# Reading an antibody interface with the molybdopterin synthase sulfur carrier subunit

The starting design is an antibody Fv modelled against the molybdopterin synthase sulfur carrier subunit, with its loops gathered around a short target helix. All structures and effects here are computational predictions, and real binding may differ.

Target: MDDLGSDIKAVKIKLLFFGSLAESMGEREIEVVLSKGTTISQLLDRFQLSDIVNNGVKVAINGEIIQNHGEIIADSSEVAFLPPFSGG

Starting design: VH: QVQLVQSGAEVKKPGSSVKVSCKASGYTFSSSNINWVRQAPGQGLEYLGIINLLLDYTNYNEKFKGRVTITADKSTSTAYMELSSLRSEDTAVYYCARSSIFGPPSTDGMGVWGQGTMVTVSS VL: DVVMTQSPLSLPVTLGQPASISCRSSQSLVDYDGDNLLYWFQQRPGQSPRRLIYQASNRDSGVPDRFSGSGSGTDFTLKISRVEAEDVGVYYCMQSLEQPYTFGQGTKLEIK

Computed backbone of the complex, before any changes:
């Protein structure tokens, strides 16, 4: 390894969109690449998703709803967007 | 009012490419999807693919074997569909259709269509 | 791909009589919200497709109330309670649950 050290500078994650969000986005699952150290809050800002989350869409990482949006998103994470939904 | 206006009809030779434009007005282009659909004469509707302008994400129908490319210029609110290596069976009317990302469900599912662009591929 | 199958493919109807068009999908179109991601389009001769029904049963603004959609899961129906001359055209169902989005073959409605 490693001409410039051994730091991983980017992470690859999956965005998962549930319910009406999946149709709105045109796809249920979208892979994106983020800079290492990107927080949930930064992800939301980058993709203009802050407003829908502020209006009730929940964010889950690897199946767990996350309240702290300052948390850093790890490589290979699945970040899910869950509308406020009363079931099906 | 929401409107999609497409470029004019084209006559192309086999093996060439065509690039159809779709100019949007009356809504926020950068937070929407543009879908592309075609219809050969006397035939049904066939889905080509989508561009999600919020995420800069594209998905193409595998049926076209990498011949379709969908792009956009946000500064001019214009989407483009390019089809390469044209064959006579690509003769069709090509449509763009829009859905909103942040709108109510009534704005999903290709609620607004362009007028169509006839592309004729002949020798 | 989700296969969408329409029947009938040709539908001659007497003016003023009801019409019914069936659409069946190869898998359930119910999303996590419980909504059916099934759409109906009308294409009059020489025109672009026009959406009539979104999410199986919701009529678009400006669509006459003689048009209604119903069904859930894999089986869907578009009904016209009394066919008028302006209803001549081809009707398509479409699913938006999975990419690529897919259409039925179309049902050509004609006045006999």

Numbering runs sequentially along each chain. Heavy-chain L54 and L55 cover a hydrophobic patch formed by target F17, M25, I30 and F47, while heavy-chain N33 and N52 hydrogen bond to the backbone of target S24 and M25. Light-chain Y39 and S96 hydrogen bond to target E23, and light-chain residues 31 to 33 lie along target F18, G19 and S20.

Each variant is compared with the parent sequence, the best design up to that point.

## Heavy-chain S100->L and light-chain Y32->W

What do two bulkier side chains bring? Predicted binding is essentially unchanged, so the parent sequence stays. Light-chain Y32 rests on target F18, whereas tryptophan also reaches G19, P83 and F85 and hydrogen bonds to the P83 backbone. Heavy-chain position 100 only grazes target S24 either way. Heavy-chain F102 loses target I52, which may offset the gains.

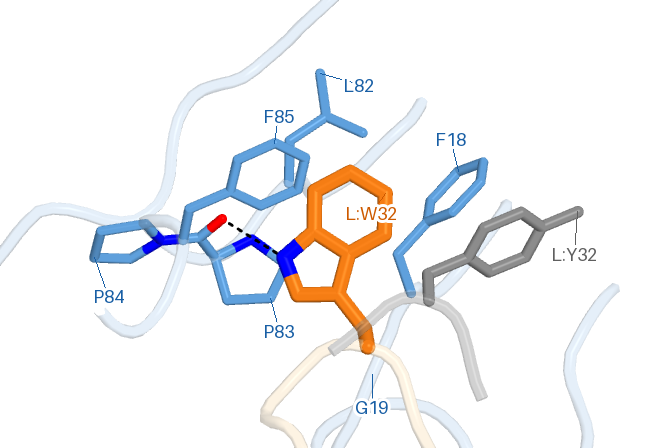
Light-chain Y32->W, with the old side chain gray, the new one orange, and target residues including F18, P83 and F85 blue. Here and below, any dashes link polar atoms that lie close in one sampled model; the text counts only contacts that most of the models share.

## Heavy-chain I50->T and light-chain Y32->M

How do threonine and methionine fare here? The pair is predicted to impair binding and is dropped. In the parent sequence, heavy-chain I50 brushes target G26 and light-chain Y32 lies against target F18. The variant cannot be placed reliably, so contacts cannot tell us which mutation matters.

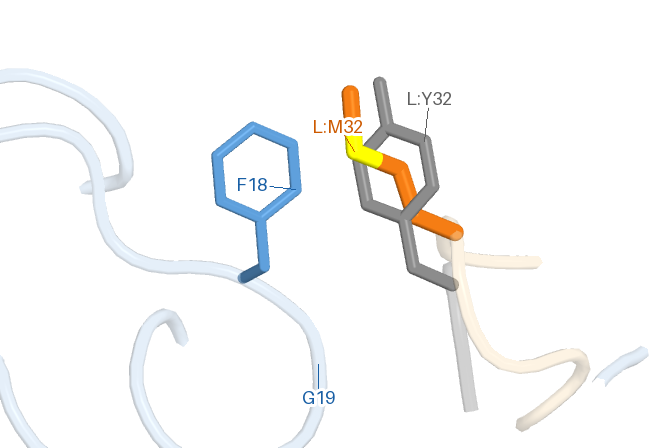
Light-chain Y32->M near target F18 and G19, with the variant overlaid on the parent sequence's pose.

## Heavy-chain L55->M and light-chain L97->Y

What happens when these leucines are replaced? Predicted binding is improved, and both mutations enter the parent sequence. Heavy-chain M55 keeps leucine's contacts with target F17, I30 and F47 and adds L15 and M25, plausibly because its flexible, unbranched chain reaches further. Light-chain Y97 packs against target R28 and bonds to it through its own backbone, where leucine hardly made contact. Either mutation could be responsible.

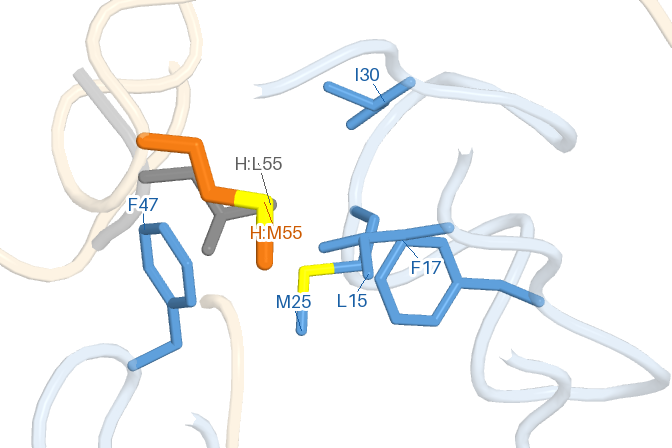
Heavy-chain L55->M among target L15, F17, M25, I30 and F47.

## Heavy-chain F102->I and light-chain G34->Y

Suppose one loop gives up a ring and another gains one? The variant is predicted to be deleterious and is set aside. Heavy-chain F102 contacts target M25, Q48, L49 and I52, while isoleucine merely skims Q48. Light-chain Y34 finds target F85 where glycine had no stable partner, but that apparently does not repay the lost packing.

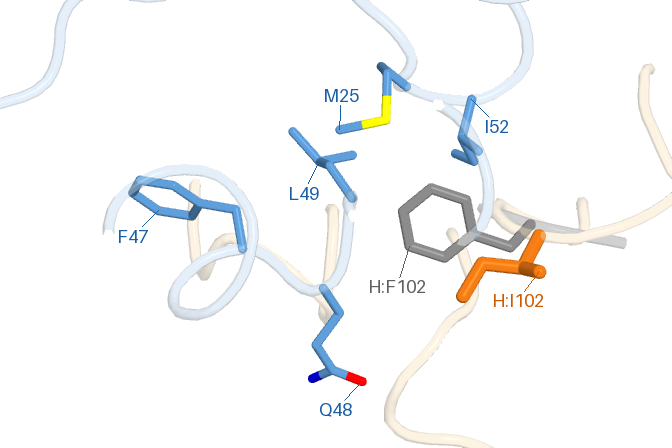
Heavy-chain F102->I beside target M25, Q48, L49 and I52.

## Heavy-chain S100->L and light-chain G34->Y

What if the same tyrosine comes with this leucine instead? Together they are predicted to boost binding, and both are kept. The contacts explain little: heavy-chain L100, like serine, grazes target S24, and light-chain Y34 only brushes target S86. The comparison does suggest that heavy-chain F102->I was the previous variant's liability.

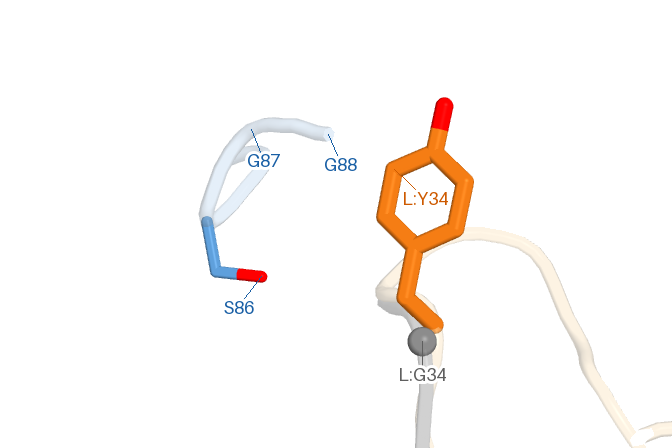
Light-chain G34->Y near target S86, G87 and G88.

## Heavy-chain M55->L and light-chain Y34->G

What follows from restoring two starting residues? Predicted binding is reduced, so the parent sequence stands. Heavy-chain L55 holds target I30 and F47 but lacks methionine's reach to F17 and M25. Light-chain G34 gives up a faint contact with target S86, and light-chain D31 loses its bonds to target G19 and R28. Both sites may contribute.

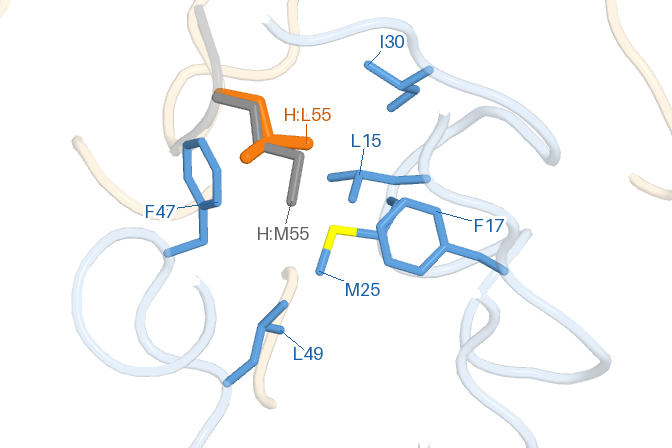
Heavy-chain M55->L facing target F17, M25, I30 and F47.

## Heavy-chain N52->L and light-chain D35->N

How does the interface take the removal of an amide at one site and a charge at another? The pair is predicted to diminish binding sharply and is discarded. No dependable pose emerges. Leucine cannot supply the side-chain hydrogen bond from heavy-chain N52 to the target M25 backbone, a likelier cause than altering light-chain D35, which scarcely meets target S20.

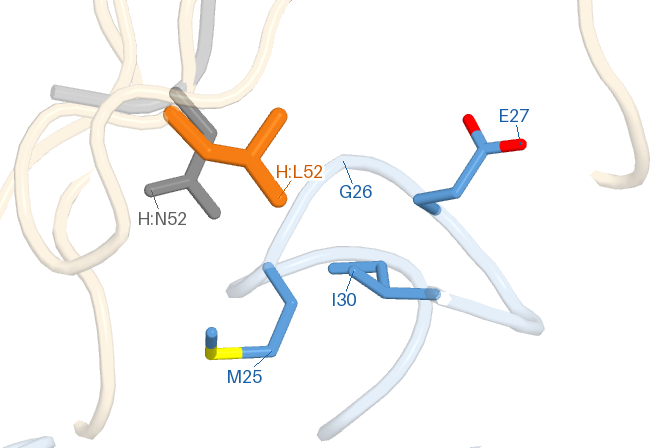
Heavy-chain N52->L beside target M25, G26 and E27.

## Heavy-chain I50->R and L100->N

Can these two hydrophobic positions take polar residues? Predicted binding is greatly reduced, and neither mutation is kept. Heavy-chain I50 sits against target G26, and heavy-chain L100 lightly touches target S24. Arginine may be too long and charged for that close approach, though the variant's placement is too uncertain to confirm this.

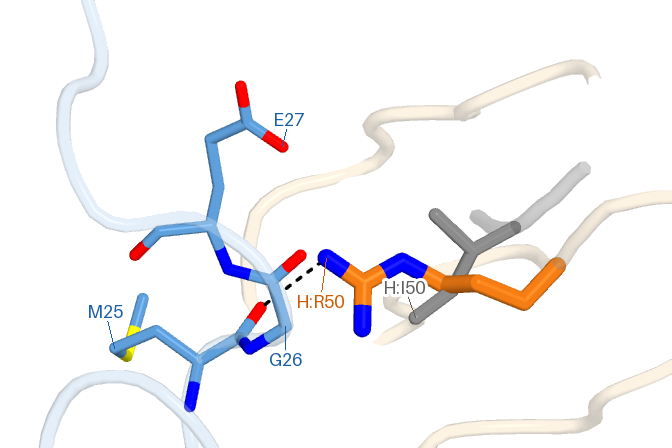
Heavy-chain I50->R near target M25, G26 and E27.

## Heavy-chain M55->W and light-chain L37->R

What do a large ring and a positive charge do? They are predicted to be about neutral, leaving the parent sequence in place. Heavy-chain W55 retains methionine's contacts, adds target L15 and L49, and bonds to the target F47 backbone. Light-chain R37 turns a glancing contact with target E23 into a salt bridge. However, heavy-chain L54 and F102 lose target F47 and Q48 respectively, perhaps cancelling the gains.

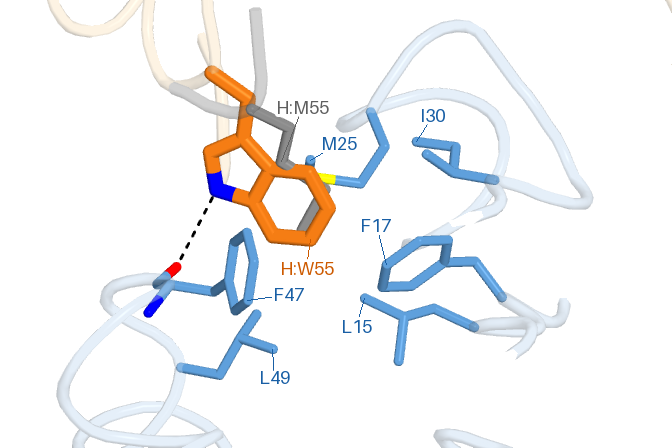
Heavy-chain M55->W among target L15, F17, F47 and L49.

## Heavy-chain L100->T and light-chain D33->H

Where do threonine and histidine leave us? The variant is predicted to impair binding and is not retained. Light-chain D33 lies on target G19 and hydrogen bonds to both the backbone and side chain of S20. Histidine trades all this for packing on target F85, probably a poor exchange. Heavy-chain position 100 remains at the fringe of target S24.

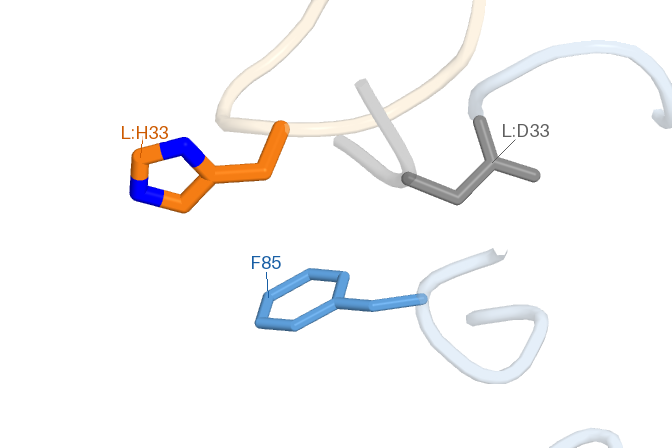
Light-chain D33->H near target F85, with the old binder overlaid on the new pose.

## Heavy-chain M55->L and light-chain Y97->M

What if the return to leucine has a different partner? This combination is predicted to be strongly deleterious and is rejected. Heavy-chain L55 keeps only target F47, losing F17, M25 and I30, and heavy-chain L54 also lets go of target F47. Light-chain M97 preserves tyrosine's contacts with target R28. The drop exceeds that of the earlier reversion, so tyrosine may offer something these contacts do not show.

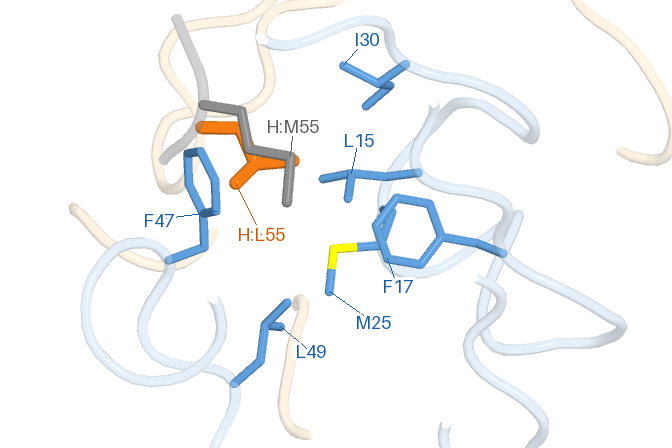
Heavy-chain M55->L beside target F17, M25, I30 and F47.

## Heavy-chain G109->K and light-chain D35->V

What comes of adding a base and removing an acid? The pair is predicted to be beneficial and joins the parent sequence. Heavy-chain K109 packs against target S24, replacing glycine's backbone bond to target E23. Light-chain V35 settles on target S20, which aspartate hardly reached. Heavy-chain D108 also no longer crowds target E23, so relief of charge repulsion may contribute.

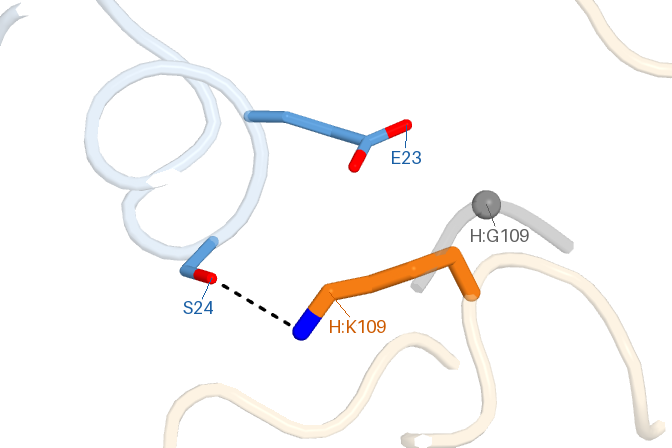
Heavy-chain G109->K next to target E23 and S24.

## Light-chain Y32->W and V35->D

How does tryptophan fare alongside a restored aspartate? Predicted binding is reduced, and the parent sequence is retained. Light-chain W32 keeps tyrosine's contacts and adds target F85 and a bond to the P83 backbone, while light-chain D35 loses valine's packing on target S20. The earlier variant carrying this tryptophan was neutral, so suspicion falls on the aspartate.

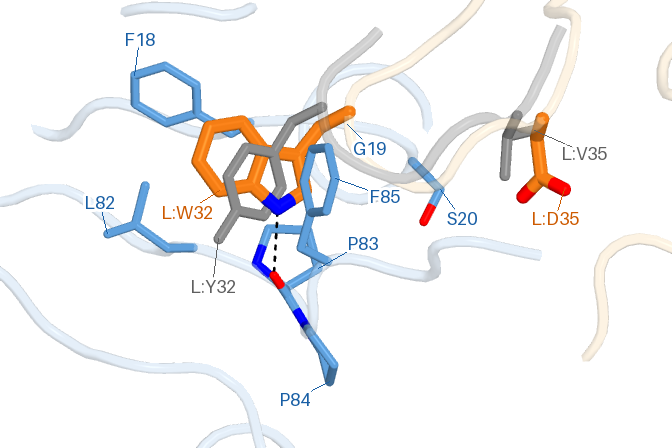
Light-chain Y32->W and V35->D near target F18, S20, P83 and F85.

## Heavy-chain N52->L and light-chain D31->Q

Can leucine and glutamine stand in at these positions? The variant is predicted to impair binding severely and is abandoned. It has no trustworthy pose, but chemistry suggests two losses: the bond from heavy-chain N52 to the target M25 backbone, and the salt bridge from light-chain D31 to target R28. Both variants with heavy-chain N52->L fare very poorly, though neither isolates it.

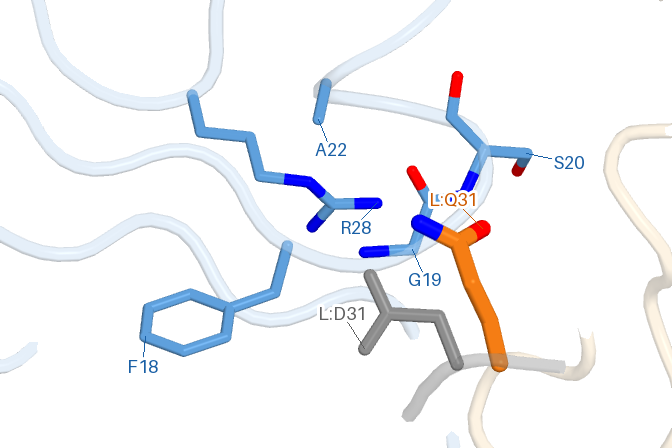
Light-chain D31->Q near target G19 and R28, with the variant overlaid on the parent sequence's pose.

## Light-chain Y39->L and S96->E

What happens when two hydroxyl-bearing residues are exchanged? These mutations are predicted to diminish binding and are left behind. Both original side chains hydrogen bond to target E23. Leucine hardly reaches it, and glutamate puts one negative charge beside another. A new bond from light-chain Q55 to target E23 seems insufficient compensation.

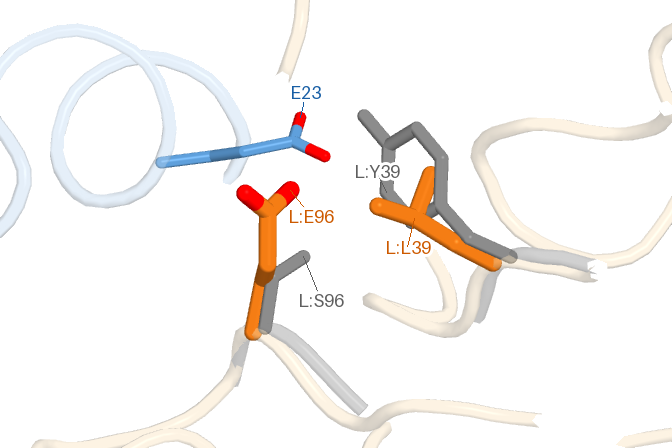
Light-chain Y39->L and S96->E around target E23.

## Heavy-chain F102->K and light-chain Y97->L

What if two aromatic residues give way to lysine and leucine? Predicted binding is reduced, so neither is adopted. Heavy-chain F102 rests on target Q48, whereas lysine bonds to that residue's backbone, touches target I52 and forms a salt bridge with target D51. Light-chain L97 keeps the backbone bond to target R28 but loses the packing. That loss, or the cost of stripping water from lysine, may outweigh the new contacts.

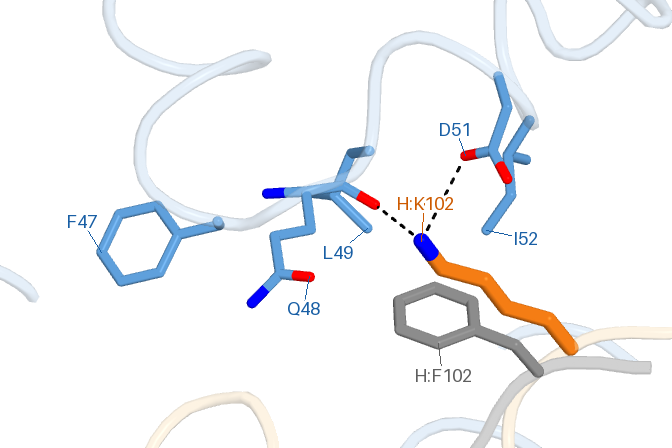
Heavy-chain F102->K beside target Q48, D51 and I52.

## Light-chain Y32->L and S96->R

How do a smaller hydrophobic residue and an arginine combine? They are predicted to improve binding, and both are carried forward. Light-chain R96 replaces serine's hydrogen bond to target E23 with a salt bridge, and heavy-chain Y57 gains a bond to target E27. Light-chain L32 keeps target F18 but releases L82 and P83. Charge pairing is a plausible cause, consistent with the poorer variant carrying light-chain E96.

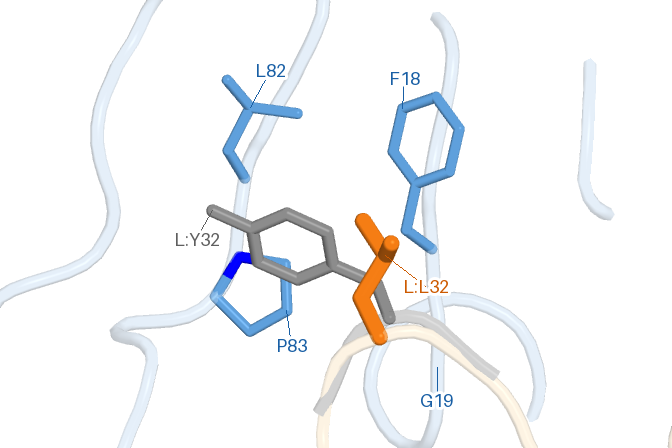
Light-chain Y32->L near target F18, L82 and P83.

## Heavy-chain M55->I and light-chain D31->A

What about a branched side chain at one site and a trimmed one at the other? The pair is predicted to be deleterious, and the parent sequence holds. Heavy-chain I55 gains target M25 but loses methionine's contacts with L15 and F17. Light-chain A31 still touches target G19, yet forfeits the hydrogen bond to its backbone and the salt bridge with target R28. Either loss could explain the result.

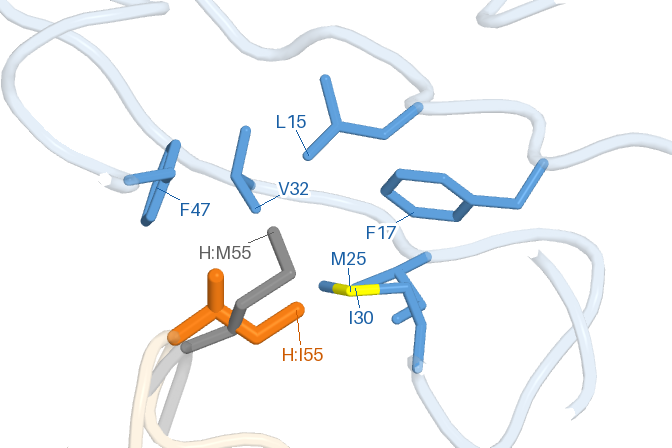
Heavy-chain M55->I among target L15, F17, M25, I30 and F47.

## The resulting design and what the target wants

The best design overall: VH: QVQLVQSGAEVKKPGSSVKVSCKASGYTFSSSNINWVRQAPGQGLEYLGIINLLMDYTNYNEKFKGRVTITADKSTSTAYMELSSLRSEDTAVYYCARSLIFGPPSTDKMGVWGQGTMVTVSS VL: DVVMTQSPLSLPVTLGQPASISCRSSQSLVDLDYVNLLYWFQQRPGQSPRRLIYQASNRDSGVPDRFSGSGSGTDFTLKISRVEAEDVGVYYCMQRYEQPYTFGQGTKLEIK

It carries heavy-chain L55->M, S100->L and G109->K, with light-chain Y32->L, G34->Y, D35->V, S96->R and L97->Y. Its predicted binding is greatly improved over the start, and its interface is modelled with confidence.

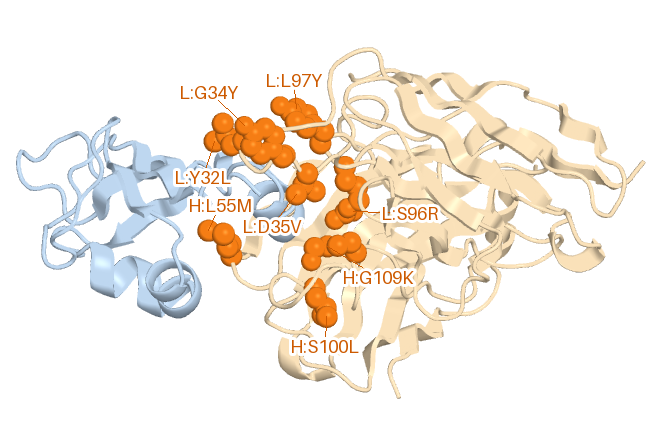
The whole final complex, with the target pale blue, the binder pale orange and the mutated side chains as orange spheres.

Because the mutations come in pairs, preferences at single positions remain inferences. On the hydrophobic patch of target L15, F17, I30 and F47, the predictions favor a long side chain at heavy-chain position 55: methionine, with tryptophan apparently tolerated, over leucine or isoleucine. They also favor aromatic residues at heavy-chain 102, against target Q48, and light-chain 97, against target R28.

Around target E23, the predictions favor hydrogen bond donors and positive charge, supplied by light-chain Y39 and R96 and heavy-chain K109. The polar anchors to preserve are heavy-chain N52 on the target M25 backbone and light-chain D31 and D33 on target G19, S20 and R28. Modest hydrophobic residues suit heavy-chain 50 and 100 and light-chain 35, while leucine suffices at light-chain 32.

The predictions argue against placing an acid beside target E23, putting arginine against target G26, or giving up the polar anchors. Nor do they reward extra contacts as such: the tryptophan variants touch more of the target without improving predicted binding.